A binder for this site on a helix-turn-helix protein from Coriobacteriia has to cover a chemically mixed surface. Charged and amide side chains lie among hydrophobic ones on helices and nearby loops, and any polar group that is buried needs a partner to replace the water it loses.

Target sequence: MAHGRTVDHIDLIAARMEQARFERGIPVAELARRVGVDRKRLGRILNGERAMRADEFVRLCEELKLGLERFDPIRNAASRVIG

Starting nanobody (VHH): QVQLVESGGGLVQPGGSLRLSCAASGFTSSSYLMTWVRQAPGKGPEWIAVIKSSGYEYRTDSTKGRFTISRDNAKNTLYLQMTSLKPEDTALYYCAKPVYGPSDSPFDYRGPGTQVTVSS

Folding the sequences together gives this model.
Amino acid sequence: MAHGRTVDHIDLIAARMEQARFERGIPVAELARRVGVDRKRLGRILNGERAMRADEFVRLCEELKLGLERFDPIRNAASRVIG
Amino acid sequence: QVQLVESGGGLVQPGGSLRLSCAASGFTSSSYLMTWVRQAPGKGPEWIAVIKSSGYEYRTDSTKGRFTISRDNAKNTLYLQMTSLKPEDTALYYCAKPVYGPSDSPFDYRGPGTQVTVSS
Repeated sequence: MAHGRTVDHIDLIAARMEQARFERGIPVAELARRVGVDRKRLGRILNGERAMRADEFVRLCEELKLGLERFDPIRNAASRVIG
Repeated sequence: QVQLVESGGGLVQPGGSLRLSCAASGFTSSSYLMTWVRQAPGKGPEWIAVIKSSGYEYRTDSTKGRFTISRDNAKNTLYLQMTSLKPEDTALYYCAKPVYGPSDSPFDYRGPGTQVTVSS
């Protein structure tokens, strides 16, 4: 079953970035300043309400020290897909 | 005013189960990403599960599918169902809400936590 293609990727990416942000102790407002993204937009991105742009993704990965392996959807599949 | 109050912790034997609750007030928790965090003595905080406003749930691999996060929107309450508990799950468990405003705090809003102790 092709469960949660686009939604799982957006939600998985957001969840991993929020996890990294929290574990590094970086406030949302500070992360937004570092990557040049509006603070409220970043909050919505991390909450899964908005998709991030490719340039935002790259900057966030750089700031949070994330490689692509951290976004393996098979090991992080959600228990629910909202459609 | 935002408040989070956890409950449901206690002493359990290895292999046991517990259901933690996080009662939210002062905001609508279903509108935000909400997270469960645990902190064992002498260790840093460990992010363990999240539920998003969309209903999407994600949990860290360290719990290996033993923990389930859920939400009762009518009660403005999050839950963490824990099963197959191990001594290494002993920690203070608390829930957290993100801060969208300026803040120097590495934690968003959090509750005081509820202690879970897994021991024979």

All structures here, and all judgments of whether a mutation strengthens, weakens or maintains binding, are computed rather than measured. Residues are numbered sequentially along each chain, without an antibody numbering scheme. Each round is compared with the best design so far, called the baseline.

In round 1, Y58->K in CDR2 is predicted to be harmful and is dropped. The tyrosine rests against target A15 and R16 and hydrogen-bonds to R16, whereas the lysine cannot be placed reliably. A flexible cation is probably a poor substitute for a ring beside an arginine.

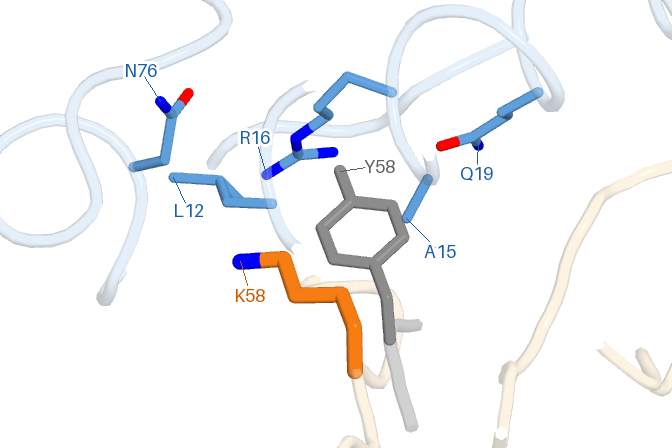
Y58->K is shown near target A15 and R16, with the old side chain gray, the new one orange and target residues blue. Each close-up shows one of several predicted models, with close polar atoms joined by dashes; only those that persist from model to model count as bonds in the text.

Round 2 tests K52->Y, also in CDR2, which is predicted to be helpful. Lysine touches target N47 and hydrogen-bonds to the backbone of L46. Tyrosine does both, adds packing against target A14, A15 and G48, and bonds to the A15 backbone. A broader, uncharged side chain seems to suit these small residues. This design becomes the baseline.

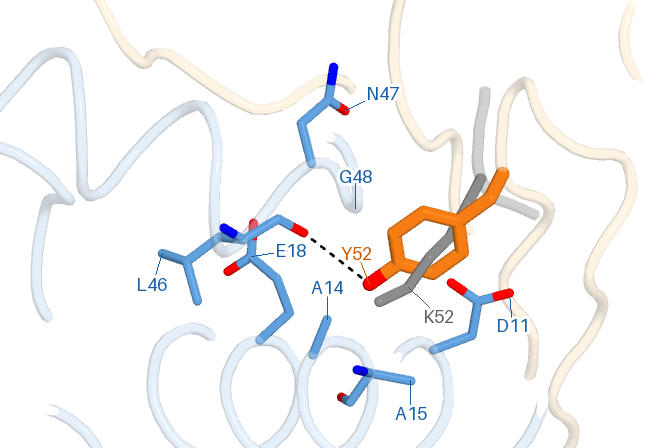
K52->Y is shown with target A14, A15, L46, N47 and G48.

The CDR3 mutation of round 3, Y100->E, is predicted to be damaging. The ring lies against target V28, G43 and N47, while glutamate gives up that packing and sits near target E49. Lost surface and charge repulsion may both contribute, and Y100 stays.

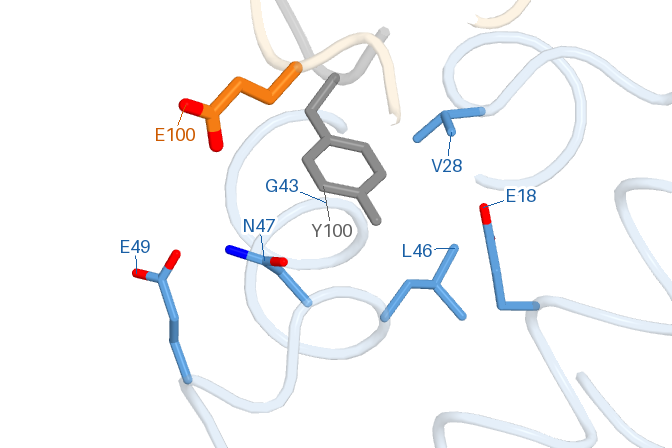
Y100->E is shown with target V28, G43, N47 and E49.

Round 4 pairs R59->I in CDR2 with Y100->S, a combination predicted to be harmful. R59 only grazes the target's C-terminal loop, Y100 has the packing just described, and neither replacement holds a steady contact. The nanobody shifts, separating its W47 from target E23 and its F107 from target P27. The blame cannot be divided, and neither mutation is kept.

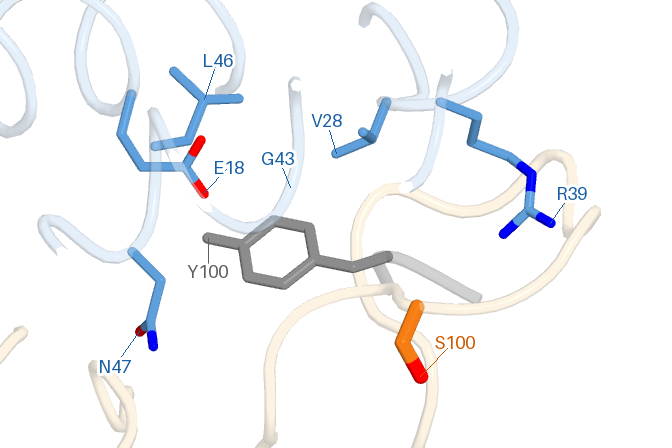
Y100->S is shown with target V28, G43 and N47.

Together, Y58->I and Y100->G in round 5 are predicted to be damaging. Isoleucine still meets target L12 and A15 but loses R16 and S79, and glycine retains none of the packing of Y100. Binder Y52 gains target D11, while binder L33, W47 and P106 lose contacts. Removing both rings plausibly uncovers too much surface, and the baseline stands.

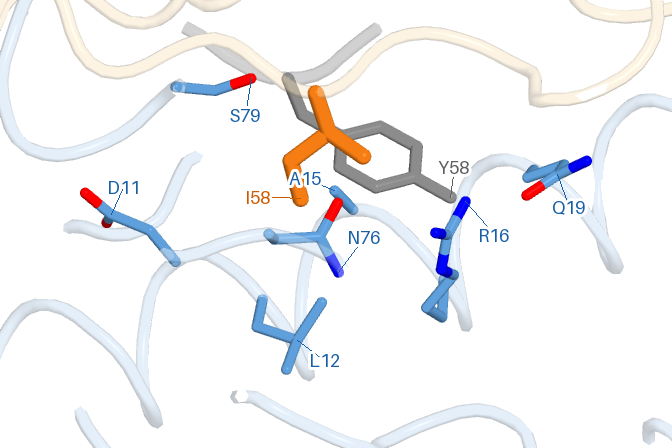
Y58->I is shown with target L12, A15, R16 and S79.

In round 6, V99->N in CDR3 is predicted to be advantageous. Either side chain merely brushes target V28, so direct contacts do not explain the result. The effect may come through the loop: binder Y100 gains a backbone hydrogen bond to target R39 and binder F107 reaches target I26, although binder P106 leaves target P27. N99 is carried forward.

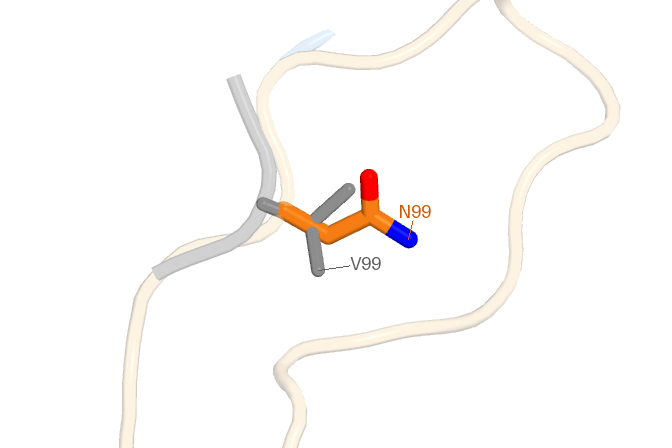
V99->N is shown, with no target residue close enough to be drawn.

Round 7 combines L33->S in CDR1 with P102->D in CDR3 and is predicted to be harmful. Serine keeps the backbone hydrogen bond to target N47 and adds another bond to it, but loses leucine's packing on target E18. Aspartate loses proline's faint contact with target A29 and R39. The pose moves, and the CDR3 contacts gained in round 6 give way to others. Either mutation could be responsible, and both are discarded.

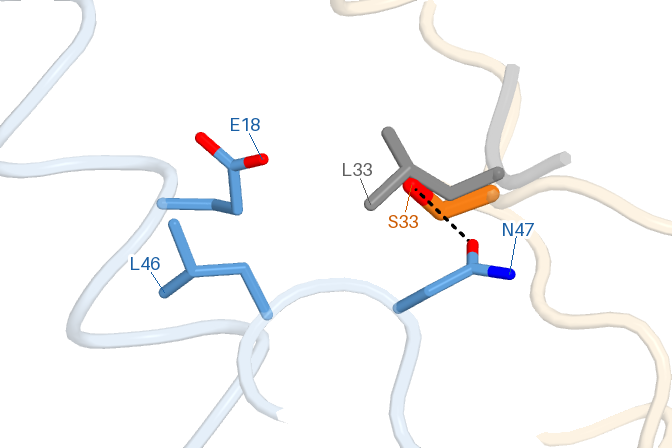
L33->S is shown with target E18, L46 and N47.

The CDR2 pair of round 8, Y52->M and Y56->N, is predicted to be helpful. Methionine trades the ring's wider contacts and hydrogen bonds for packing on target D11 and A15. Where Y56 leaned on target D11 and L12, asparagine still touches D11 and hydrogen-bonds to both D8 and D11, as an amide can with carboxylates. The nanobody repositions, and its Y58 leaves target R16 and meets D11. The mutations share the credit and enter the baseline together.

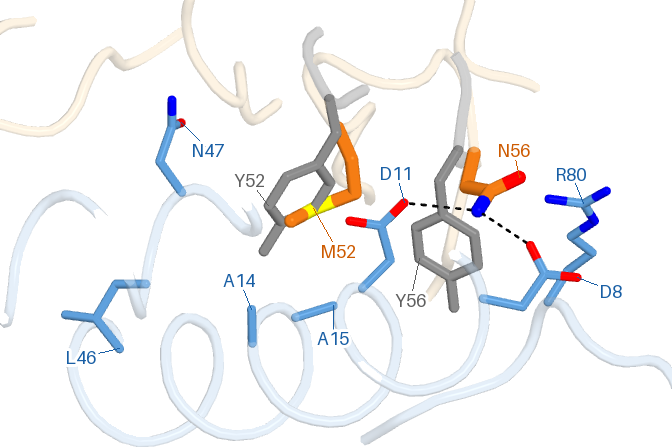
Y52->M and Y56->N are shown with target D8, D11, A15 and N47.

Y58->L, in round 9, is predicted to be tolerated. Tyrosine now contacts target D11, L12, A15, R80 and I82 and bonds to the L12 backbone. Leucine keeps R80 and I82 and adds target V7. Some packing elsewhere is lost, while binder Y100 and D104 gain hydrogen bonds, so the changes may offset one another. With no advantage to leucine, Y58 remains.

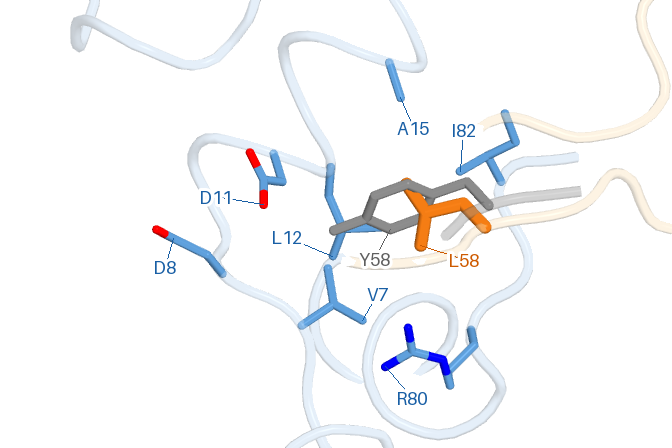
Y58->L is shown with target V7, L12, A15, R80 and I82.

Round 10 makes R59->I alone, and it is predicted to be damaging. In this baseline the backbone of R59 hydrogen-bonds to the backbones of target R80 and I82, whereas isoleucine scarcely reaches I82. Isoleucine has the same backbone groups, so its branched side chain presumably disturbs their alignment. Arginine is retained.

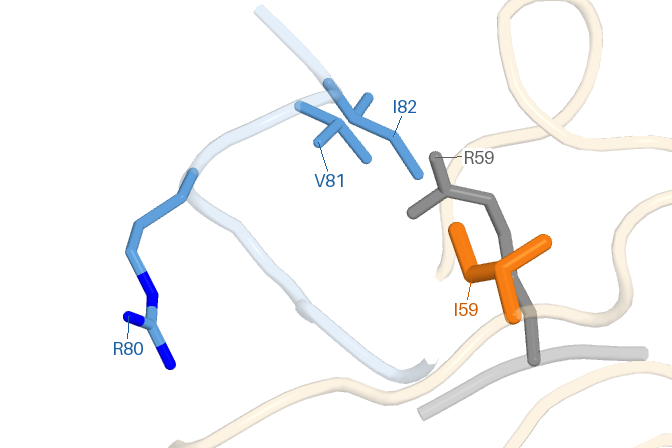
R59->I is shown with target R80, V81 and I82.

In round 11, M52->Y with Y58->L is predicted to be harmful. Y52 exchanges methionine's packing for target A14, N47 and G48 and recovers its hydrogen bonds, while L58 lacks the contact with target I82 and the bond to L12. Because Y58->L alone is tolerated, the cost probably comes from tyrosine at 52 in this setting, or from the pairing. The baseline is unchanged.

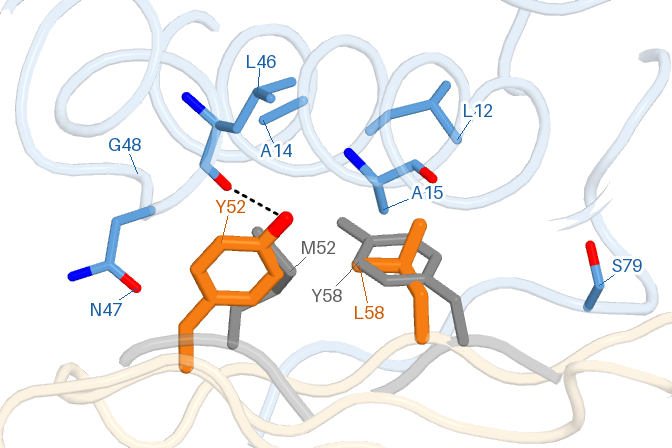
M52->Y and Y58->L are shown with target L12, A14, A15, N47 and G48.

The CDR3 mutation G101->Q in round 12 is predicted to be harmless. Glycine and glutamine both just skim target R39, so the added side chain appears to have little to do. Binder W47 loses target E23 at no evident cost. The baseline keeps G101.

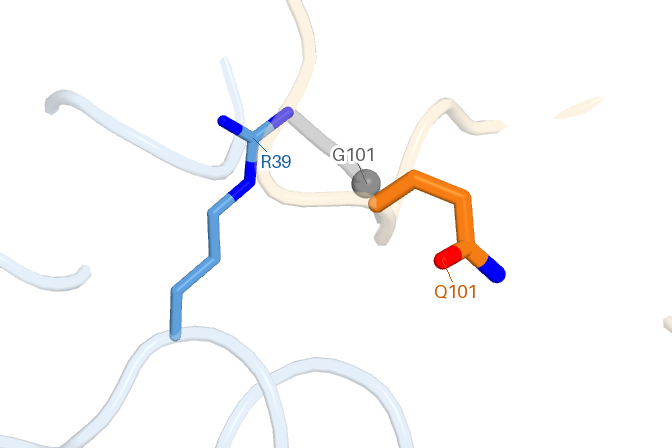
G101->Q is shown with target R39.

Round 13 joins E57->S in CDR2 to P98->W in CDR3, and the pair is predicted to be damaging. Serine loses a marginal contact with target R80. Proline hardly meets target E18 and R21, while tryptophan presses against E18, V28, G43, L46 and N47. However, the pose shifts, binder M52 loses target A15, and binder Y100 loses V28. The indole may crowd a surface that Y100 already uses, though its effect is not isolated. Neither mutation is adopted.

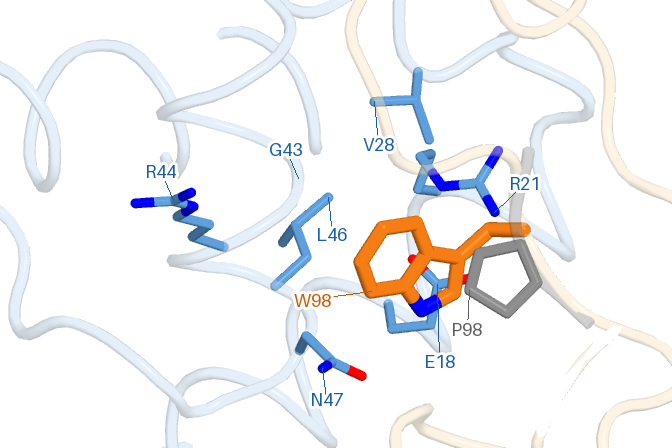
P98->W is shown with target E18, V28, G43, L46 and N47.

In round 14, M52->N is predicted to be severely harmful. Methionine's packing on target D11 and A15 gives way to a glancing contact with N47. Binder S54 loses its hydrogen bond to target D11, binder N56 its packing there, and framework P45 its contact with target F22. A short polar side chain probably cannot fill this space or steady its neighbours, and M52 stays.

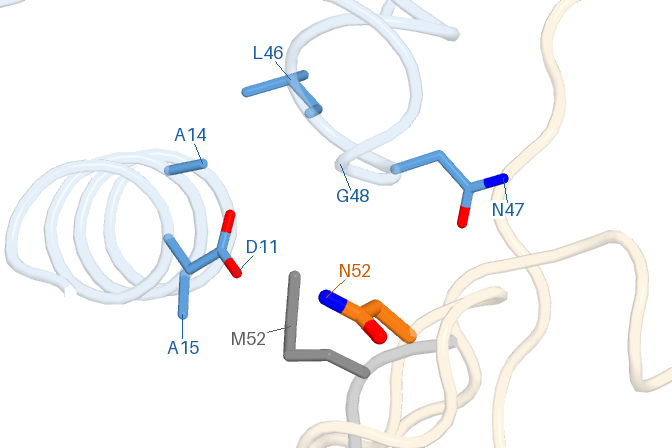
M52->N is shown with target D11, A15 and N47.

The CDR1 mutations of round 15, Y32->F and L33->Q, are predicted to be tolerated. Either ring at 32 only grazes target N47. Glutamine preserves leucine's packing on target E18 and its backbone bond to N47, and adds a bond to the target L46 backbone, which may only repay the cost of desolvating the amide. The pair is not carried forward.

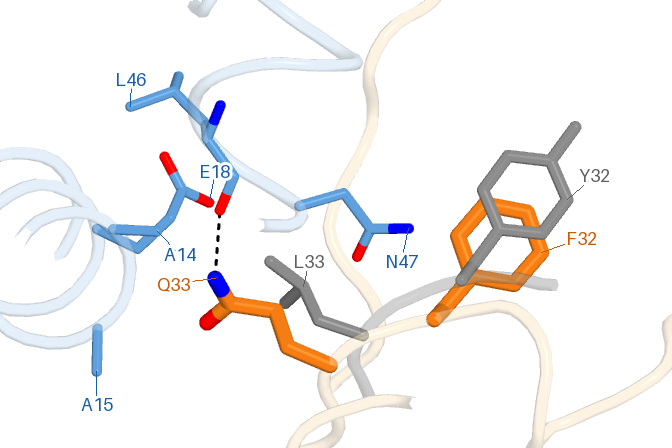
Y32->F and L33->Q are shown with target E18, L46 and N47.

Round 16 tests S54->W in CDR2 with G101->A, a pair predicted to be severely damaging. Serine's hydrogen bond to target D11 disappears, tryptophan makes only slight contact with D11 and G48, and binder N56 loses its packing on D11. A101 gains a backbone bond to target R39, which glycine only skims. Since position 101 accepts glutamine, tryptophan is the likelier cause. Both mutations are rejected.

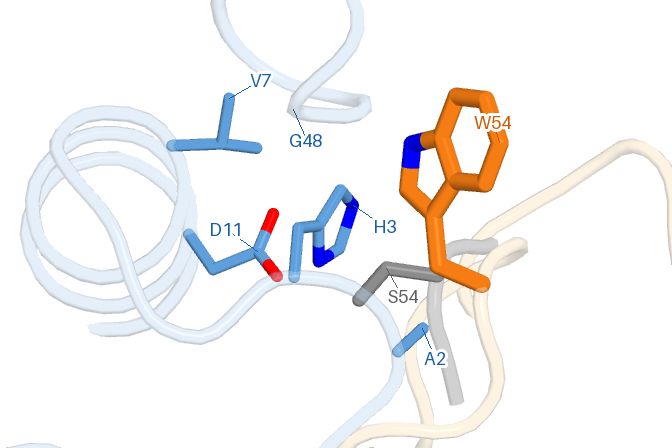
S54->W is shown with target V7, D11 and G48.

The best design overall is the baseline from round 8, which differs from the start by K52->M, Y56->N and V99->N. It is predicted to bind far better than the start, with moderate confidence in the modelled interface.

Final sequence: QVQLVESGGGLVQPGGSLRLSCAASGFTSSSYLMTWVRQAPGKGPEWIAVIMSSGNEYRTDSTKGRFTISRDNAKNTLYLQMTSLKPEDTALYYCAKPNYGPSDSPFDYRGPGTQVTVSS

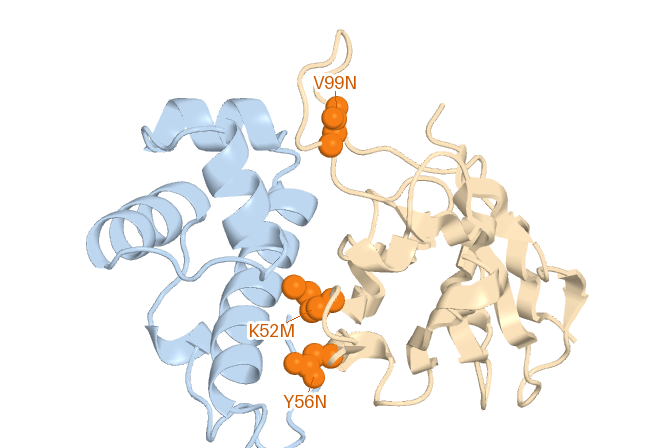
The whole final complex is shown with the target pale blue, the binder pale orange and the side chains that differ from the start as orange spheres.

The predictions favor a binder whose CDR2 fits closely around target D8, D11 and A15. That means a sizeable uncharged side chain at 52, preferably methionine alongside N56, and compact hydrogen-bonding groups at 54 and 56. Position 58 suits tyrosine or, with M52, leucine, and R59 supports backbone pairing with the target's C-terminal loop. In CDR3 they favor asparagine at 99 and tyrosine at 100, the latter lying on target V28, G43 and N47. Leucine or glutamine at 33 covers target E18. Framework V37, P45 and W47 surround target F22, and binder D108 forms a salt bridge with target R21, although these positions are untested.

The predictions disfavor lysine or asparagine at 52, lysine at 58, isoleucine at 59 and glutamate at 100. Less certainly, because the evidence comes from paired mutations, they also argue against tryptophan at 54 or 98 and very small side chains at 33 or 100.